A site made of a helix, a loop and a β-strand asks a binder to do several kinds of chemistry at once: to cover nonpolar surface, accommodate charged side chains and satisfy any backbone groups that it hides from water. The site considered here, on a stress-response A/B barrel domain-containing protein from Actinomycetota, posed this problem to a 120-residue nanobody.

Target sequence: MRRPVPGRAGPGRTLAGHSNEGKTMFRHVVLFTWAQEATEEQKAKIAEELRRLPGVISEIRAYTVGADAGVNPGNHQFAVVADFDDVDDYLVYRDHPAHQAVIAEHIKPVLASRAAAQFEV

Starting nanobody: QWQLVESGGGLVQAGGSLRLSCTASGFTNPIYATGWYRQTAGNEREWVALIFSDGSIQYADSVKGRFTISRDNAKNTVYLQMNSLKPEDTAVYYCTAVVYETPVTFITYWGQGTPVTVSS

Structure prediction before any mutation:
Amino acid sequence: MRRPVPGRAGPGRTLAGHSNEGKTMFRHVVLFTWAQEATEEQKAKIAEELRRLPGVISEIRAYTVGADAGVNPGNHQFAVVADFDDVDDYLVYRDHPAHQAVIAEHIKPVLASRAAAQFEV
Amino acid sequence: QWQLVESGGGLVQAGGSLRLSCTASGFTNPIYATGWYRQTAGNEREWVALIFSDGSIQYADSVKGRFTISRDNAKNTVYLQMNSLKPEDTAVYYCTAVVYETPVTFITYWGQGTPVTVSS
């Protein structure tokens, strides 16, 4: 069995002075609905650019990017779920230049609505 | 069981070169990106270089022009050629892989790290 690398490396990290058994993660969920004029090419580009973020933002522990399945009316059209070791790591992601560039260059031009929630898991 | 095994670290004089290797094995899901992070004593992890499955490459500004990442797909191995090394490059270098858990979910994996010390 391979032991994890100590410190902040790899999946999850242990908070100093807390029990490993009580370890939680910070989950950020955001939902988008695109403007009527958004093209399939623009939507695909957004997904592509978001998928690259886990590689360049080390604080991202897990990352899910997906279109709504269309089962229920009224759903948002798109979801991002991002997991972090704690809220401070989420704040690094929030303010990271790579993340901000995707928002400004690809998302904002075609965004109709946004909803978000964050919680420990 | 998956593995990411780094090699090639060591002690080198400023201005010198090192080549790091990372061999990936045992992953049952496709790898989306492989690359390198580094961590200096008391600091956060710092992204260094990344090569994506489509062959595109990205470097941190601090290493651009000095470091080169490359991949040998037949060996499942990624290399980091580090030239013109500075004392500021002293760190533990971690191989990382971003792996599809599902078509829409990505998990980041880390090796154990290989220490690099650049003496002045």

Residues were numbered sequentially along each chain, without an antibody numbering scheme. The target's helix contributed E48, R51, R52 and P54 to V56, its loop ran from I57 to I60, and its strand from R61 to G66. Each design carried one swap in the nanobody and was compared with the template, meaning the best design up to that point. Every structure, like every gain, loss or neutral result, was a computational estimate rather than a measurement.

After V104W, in CDR3, the predicted interface was far less stable. The valine had formed a backbone hydrogen bond with target V65, whereas the tryptophan design could not be placed on the target with any certainty. A bulky indole may have disrupted the pairing with the strand, although no reliable structure supported that inference. The starting design remained the template.

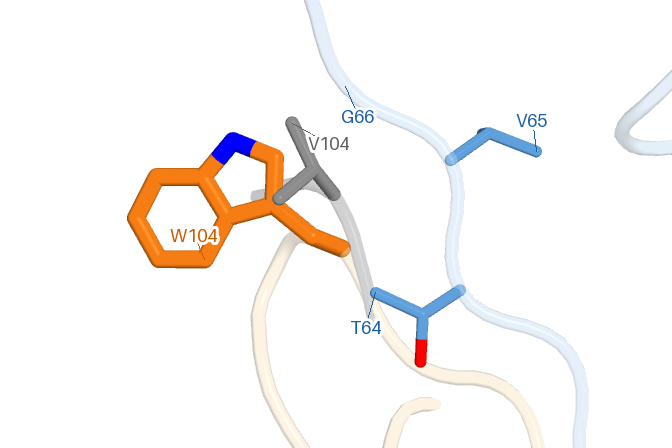
V104W beside target T64, V65 and G66, with the old side chain in gray, the new one in orange and target residues in blue. These views use one predicted model apiece and draw its polar contacts as dashes; the text follows the consensus of the predictions, so the two can differ.

For L50I, in CDR2, predicted binding moved sharply upward. Leucine had rested against target G55 and V56; isoleucine touched only G55, and the binder shifted position. A lost contact does not explain a gain, but branching nearer the backbone may have allowed a better seating against the end of the helix. This design became the template.

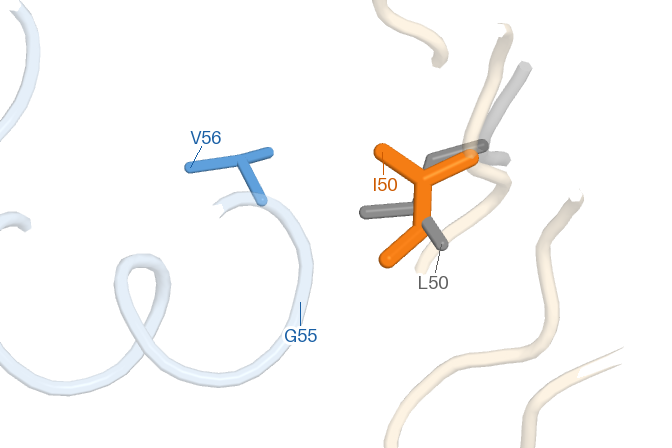
L50I with target G55 and V56.

As a variant of that template, I107V in CDR3 was predicted to be about as effective a binder. Both side chains lay against target A62, and as the pose adjusted, binder V104 gained contact with target T64. The extra methyl group of isoleucine seemed dispensable, but the swap was not kept.

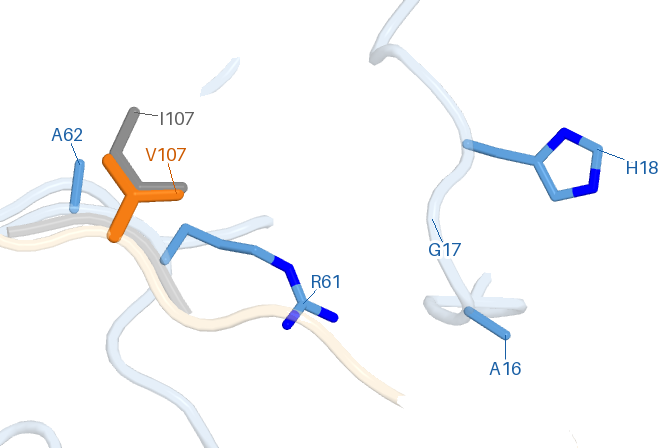
I107V with target R61 and A62, alongside A16 to H18.

Relative to the template, F106L in CDR3 greatly strengthened the modelled association. Leucine preserved the contact with target R51 and the backbone hydrogen bond to Y63, and also reached P54. The binder moved, bringing its V104 against target T64 while its T108 lost a backbone hydrogen bond to target R61. A smaller, more pliable side chain probably fitted between helix and strand better than a flat ring. The swap was carried forward.

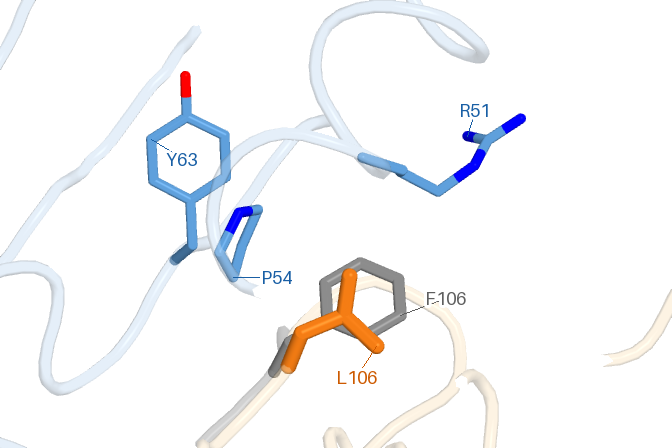
F106L among target R51, P54 and Y63.

The prediction for Y100W, also in CDR3, was essentially no change. Tyrosine had only grazed target R51, whereas tryptophan lay against it, but binder L106 lost its contact with target P54. These changes may have cancelled, or both may have mattered little. The template kept tyrosine.

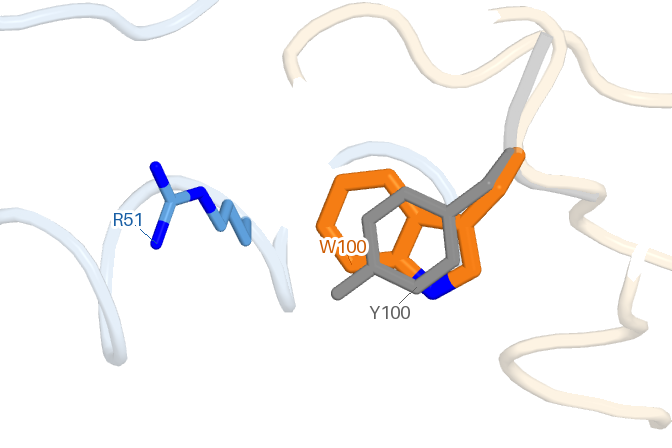
Y100W next to target R51.

With T108K in CDR3, the nanobody was expected to bind more avidly. Threonine had scarcely reached target P54, I60 and R61. Lysine lay along P54 and donated hydrogen bonds to the backbone of P54, I57, S58 and I60, while its own backbone paired with R61; binder L106 gave up its contact with P54. Carbonyl oxygens at the end of a helix often lack partners, and an ammonium group on a long, flexible chain seemed well suited to capping them. Lysine entered the template.

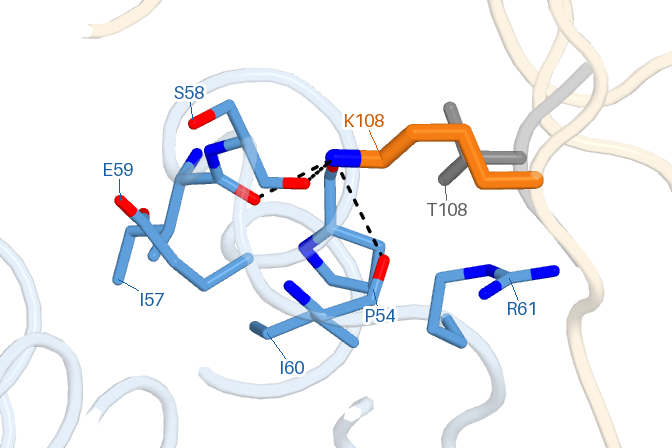
T108K with target P54 and the stretch from I57 to R61.

The interface after L106I was computed to be much less stable. Isoleucine retained leucine's contact with target R51 and backbone bond to Y63, and added packing against P54 and Y63. Binder K108 gained contact with target S58 but lost its hydrogen bond to I60. These changes hardly accounted for so large a loss, although β-branching might have strained the CDR3 backbone. Leucine stayed.

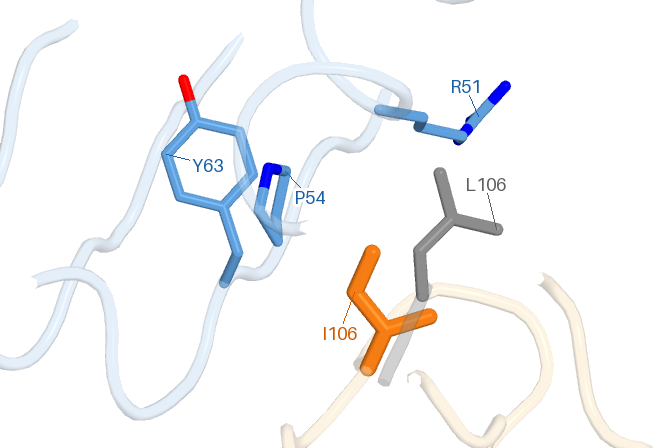
L106I among target R51, P54 and Y63.

For P103E, in CDR3, predicted binding moved in neither direction to any real extent. Neither proline nor glutamate made lasting contact with the target, so the new charge presumably faced solvent. The template was unchanged.

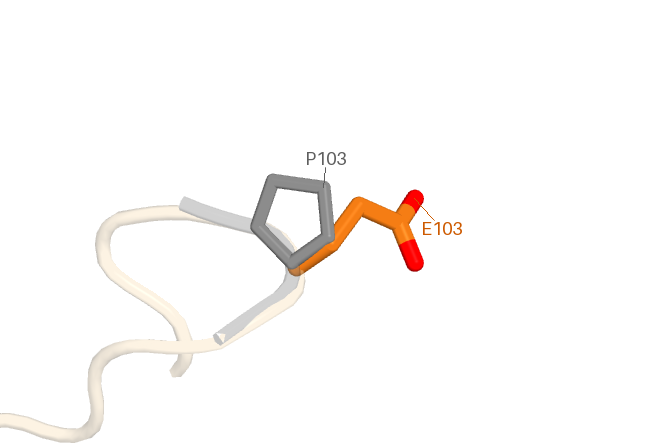
P103E, with no target residue near enough to be drawn.

The K108S variant was a far weaker binder than the template in the prediction. Serine kept the backbone pairing with target R61, touched that residue and still hydrogen-bonded to I60, but the bonds to P54, I57 and S58 vanished, along with the packing against P54, and the pose changed. A short hydroxyl side chain apparently could not span the loop as lysine had, and lysine was retained.

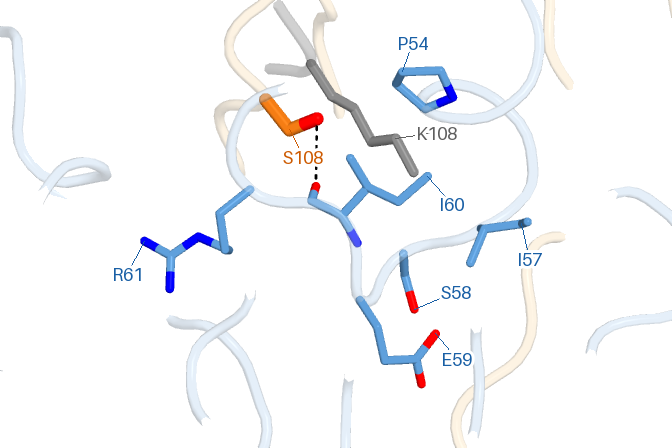
K108S with target P54 and I57 to R61.

Tried again on the template that now held L106 and K108, I107V did not appreciably alter the computed association. The binder shifted, and valine touched target P6, near the amino terminus, in place of A62. The position again seemed tolerant of either side chain, and isoleucine remained.

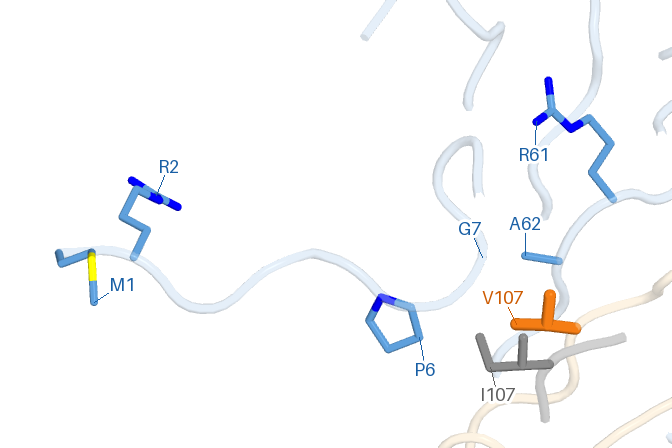
I107V with target P6, G7, R61 and A62.

The binding estimate for V104I was likewise little changed. Isoleucine reproduced both the packing against target T64 and the backbone hydrogen bond with V65. Together with the tryptophan result, this suggested room for one more methyl group but not for a large ring system. Valine was kept.

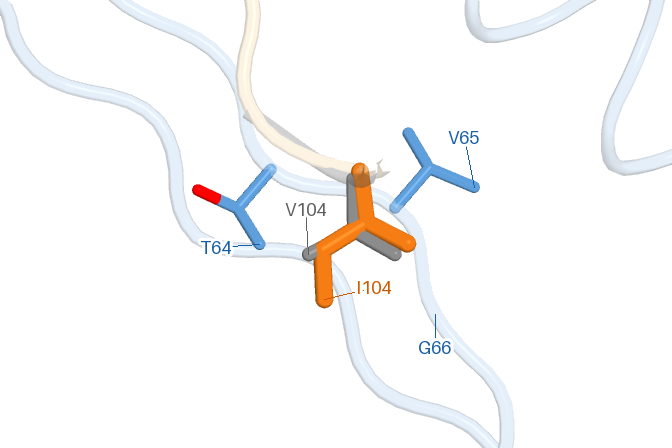
V104I beside target T64, V65 and G66.

With Y32V in CDR1, the nanobody was predicted to hold the target less tightly. Tyrosine had leaned on target R51; valine made no persistent contact, and the binder moved. An aromatic ring offers arginine a broad face, which valine was probably too short to replace. The swap was dropped.

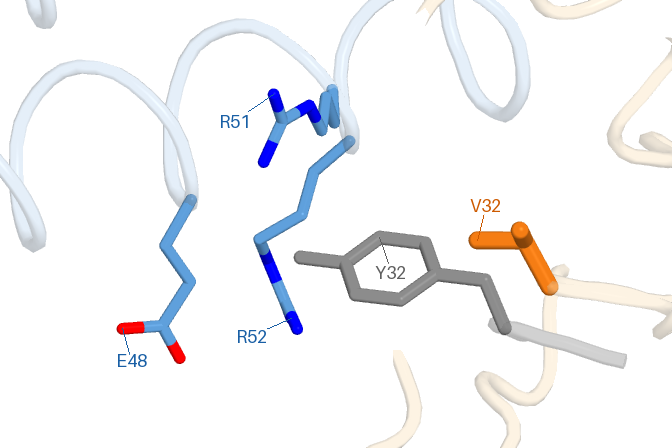
Y32V with target E48, R51 and R52.

After V98S, in CDR3, the modelled interface was less stable. Valine had pressed against target P54, whereas serine only brushed P54 and G55. The nonpolar proline ring was presumably better served by a hydrocarbon neighbour than by a small hydroxyl group, and the template kept valine.

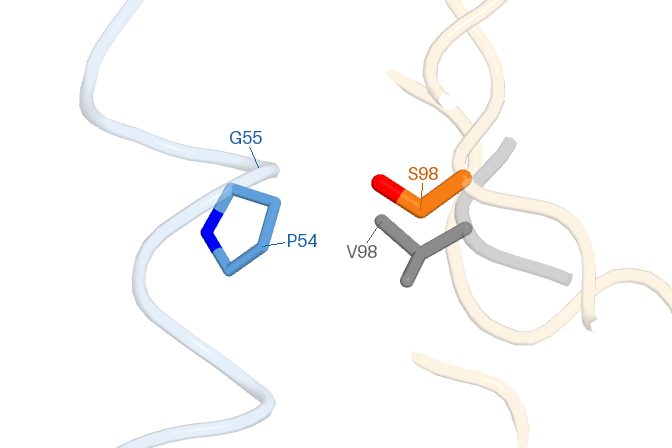
V98S next to target P54 and G55.

For L106W, the direction of predicted binding was downward. Tryptophan maintained the contact with target R51 and the backbone bond to Y63, and extended to V65. In the shifted pose, however, binder V104 left target T64 and binder K108 lost its hydrogen bond to target S58. Binder D54 also drew away from the like-charged target E48, but that relief seemingly did not repay the cost of housing the larger ring. Leucine again stayed.

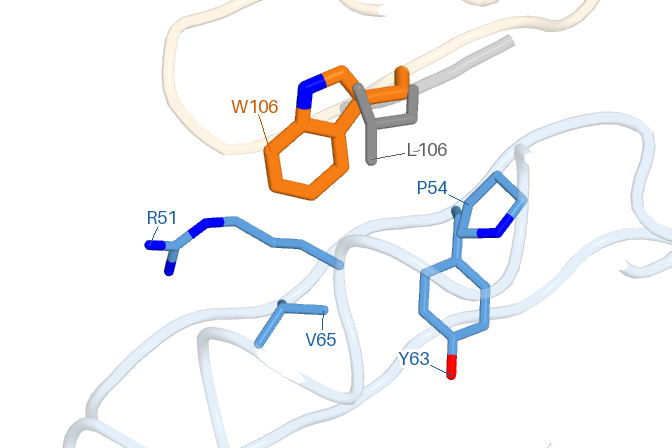
L106W among target R51, P54, Y63 and V65.

As a variant of the template, K108F was computed to be a much weaker binder. Of lysine's interactions, only the backbone pairing with target R61 survived. The binder moved, parting its W110 from target S58 and its E44 from the like-charged target E59. A phenyl ring cannot donate hydrogen bonds to carbonyls, so bulk seemed no better a substitute for lysine than serine's polarity had been. The swap was rejected.

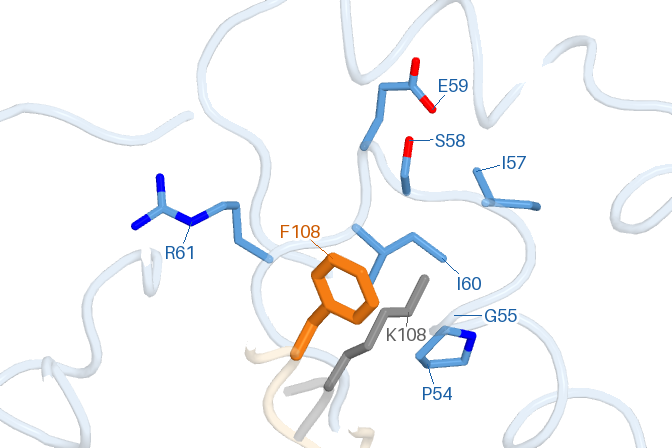
K108F with target P54, G55 and I57 to R61.

Relative to the template, S56T in CDR2 left the predicted association about where it was. Serine's hydrogen bond to target R52 gave way to packing against the same residue, and binder W2 picked up a contact with target R13. The exchange appeared roughly even, and serine was retained.

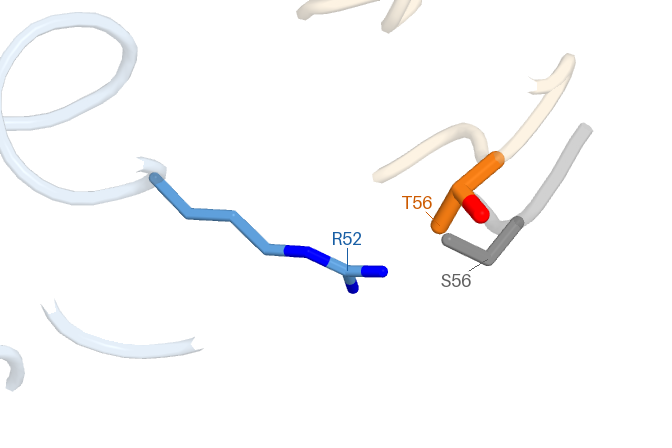
S56T next to target R52.

The prediction for T28E, in CDR1, was no appreciable change in binding. Although the pose shifted, neither threonine nor glutamate engaged the target consistently, which probably explained the indifference. The swap was not adopted.

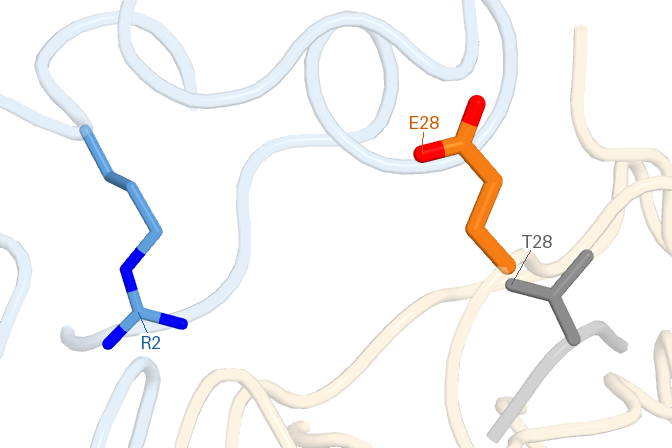
T28E with target R2.

The best design overall combined L50I, F106L and T108K. It was predicted to bind far better than the starting nanobody, and its interface was modelled with confidence.

Final nanobody: QWQLVESGGGLVQAGGSLRLSCTASGFTNPIYATGWYRQTAGNEREWVAIIFSDGSIQYADSVKGRFTISRDNAKNTVYLQMNSLKPEDTAVYYCTAVVYETPVTLIKYWGQGTPVTVSS

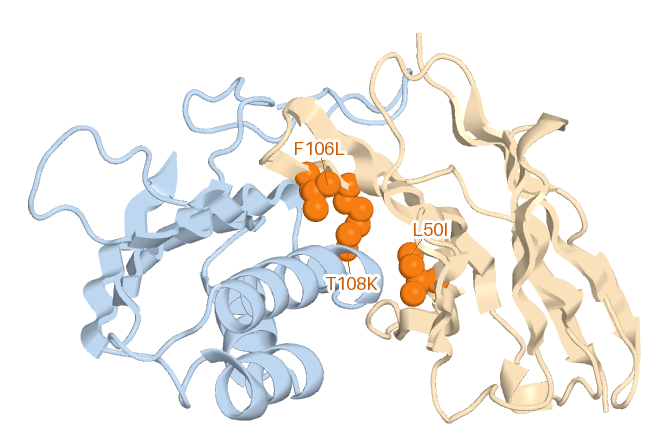
The whole final complex, with the target in pale blue, the binder in pale orange and the side chains that differ from the start as orange spheres.

Taken together, the predictions favored a binder whose CDR3 ran along the target's strand, pairing the backbones of positions 104, 106 and 108 with target V65, Y63 and R61. Position 104 accepted valine or isoleucine, position 106 preferred leucine to both aromatic and β-branched alternatives, and position 108 did best with lysine, whose reach and charge appeared to suit the carbonyls of the helix end and loop. Against the helix, the models favored isoleucine at binder position 50 over target G55, a nonpolar residue at 98 against P54 and an aromatic ring at 32 against R51. Binder Y37, W47, F52, D54, T105 and W110 also lined the interface but were never varied.

The swaps tried at binder positions 28, 56, 100, 103 and 107 made little predicted difference. Those to avoid, according to the models, were a large ring at 104 or 106, isoleucine at 106, a short or purely hydrophobic side chain at 108, a small polar one at 98 and removal of the ring at 32.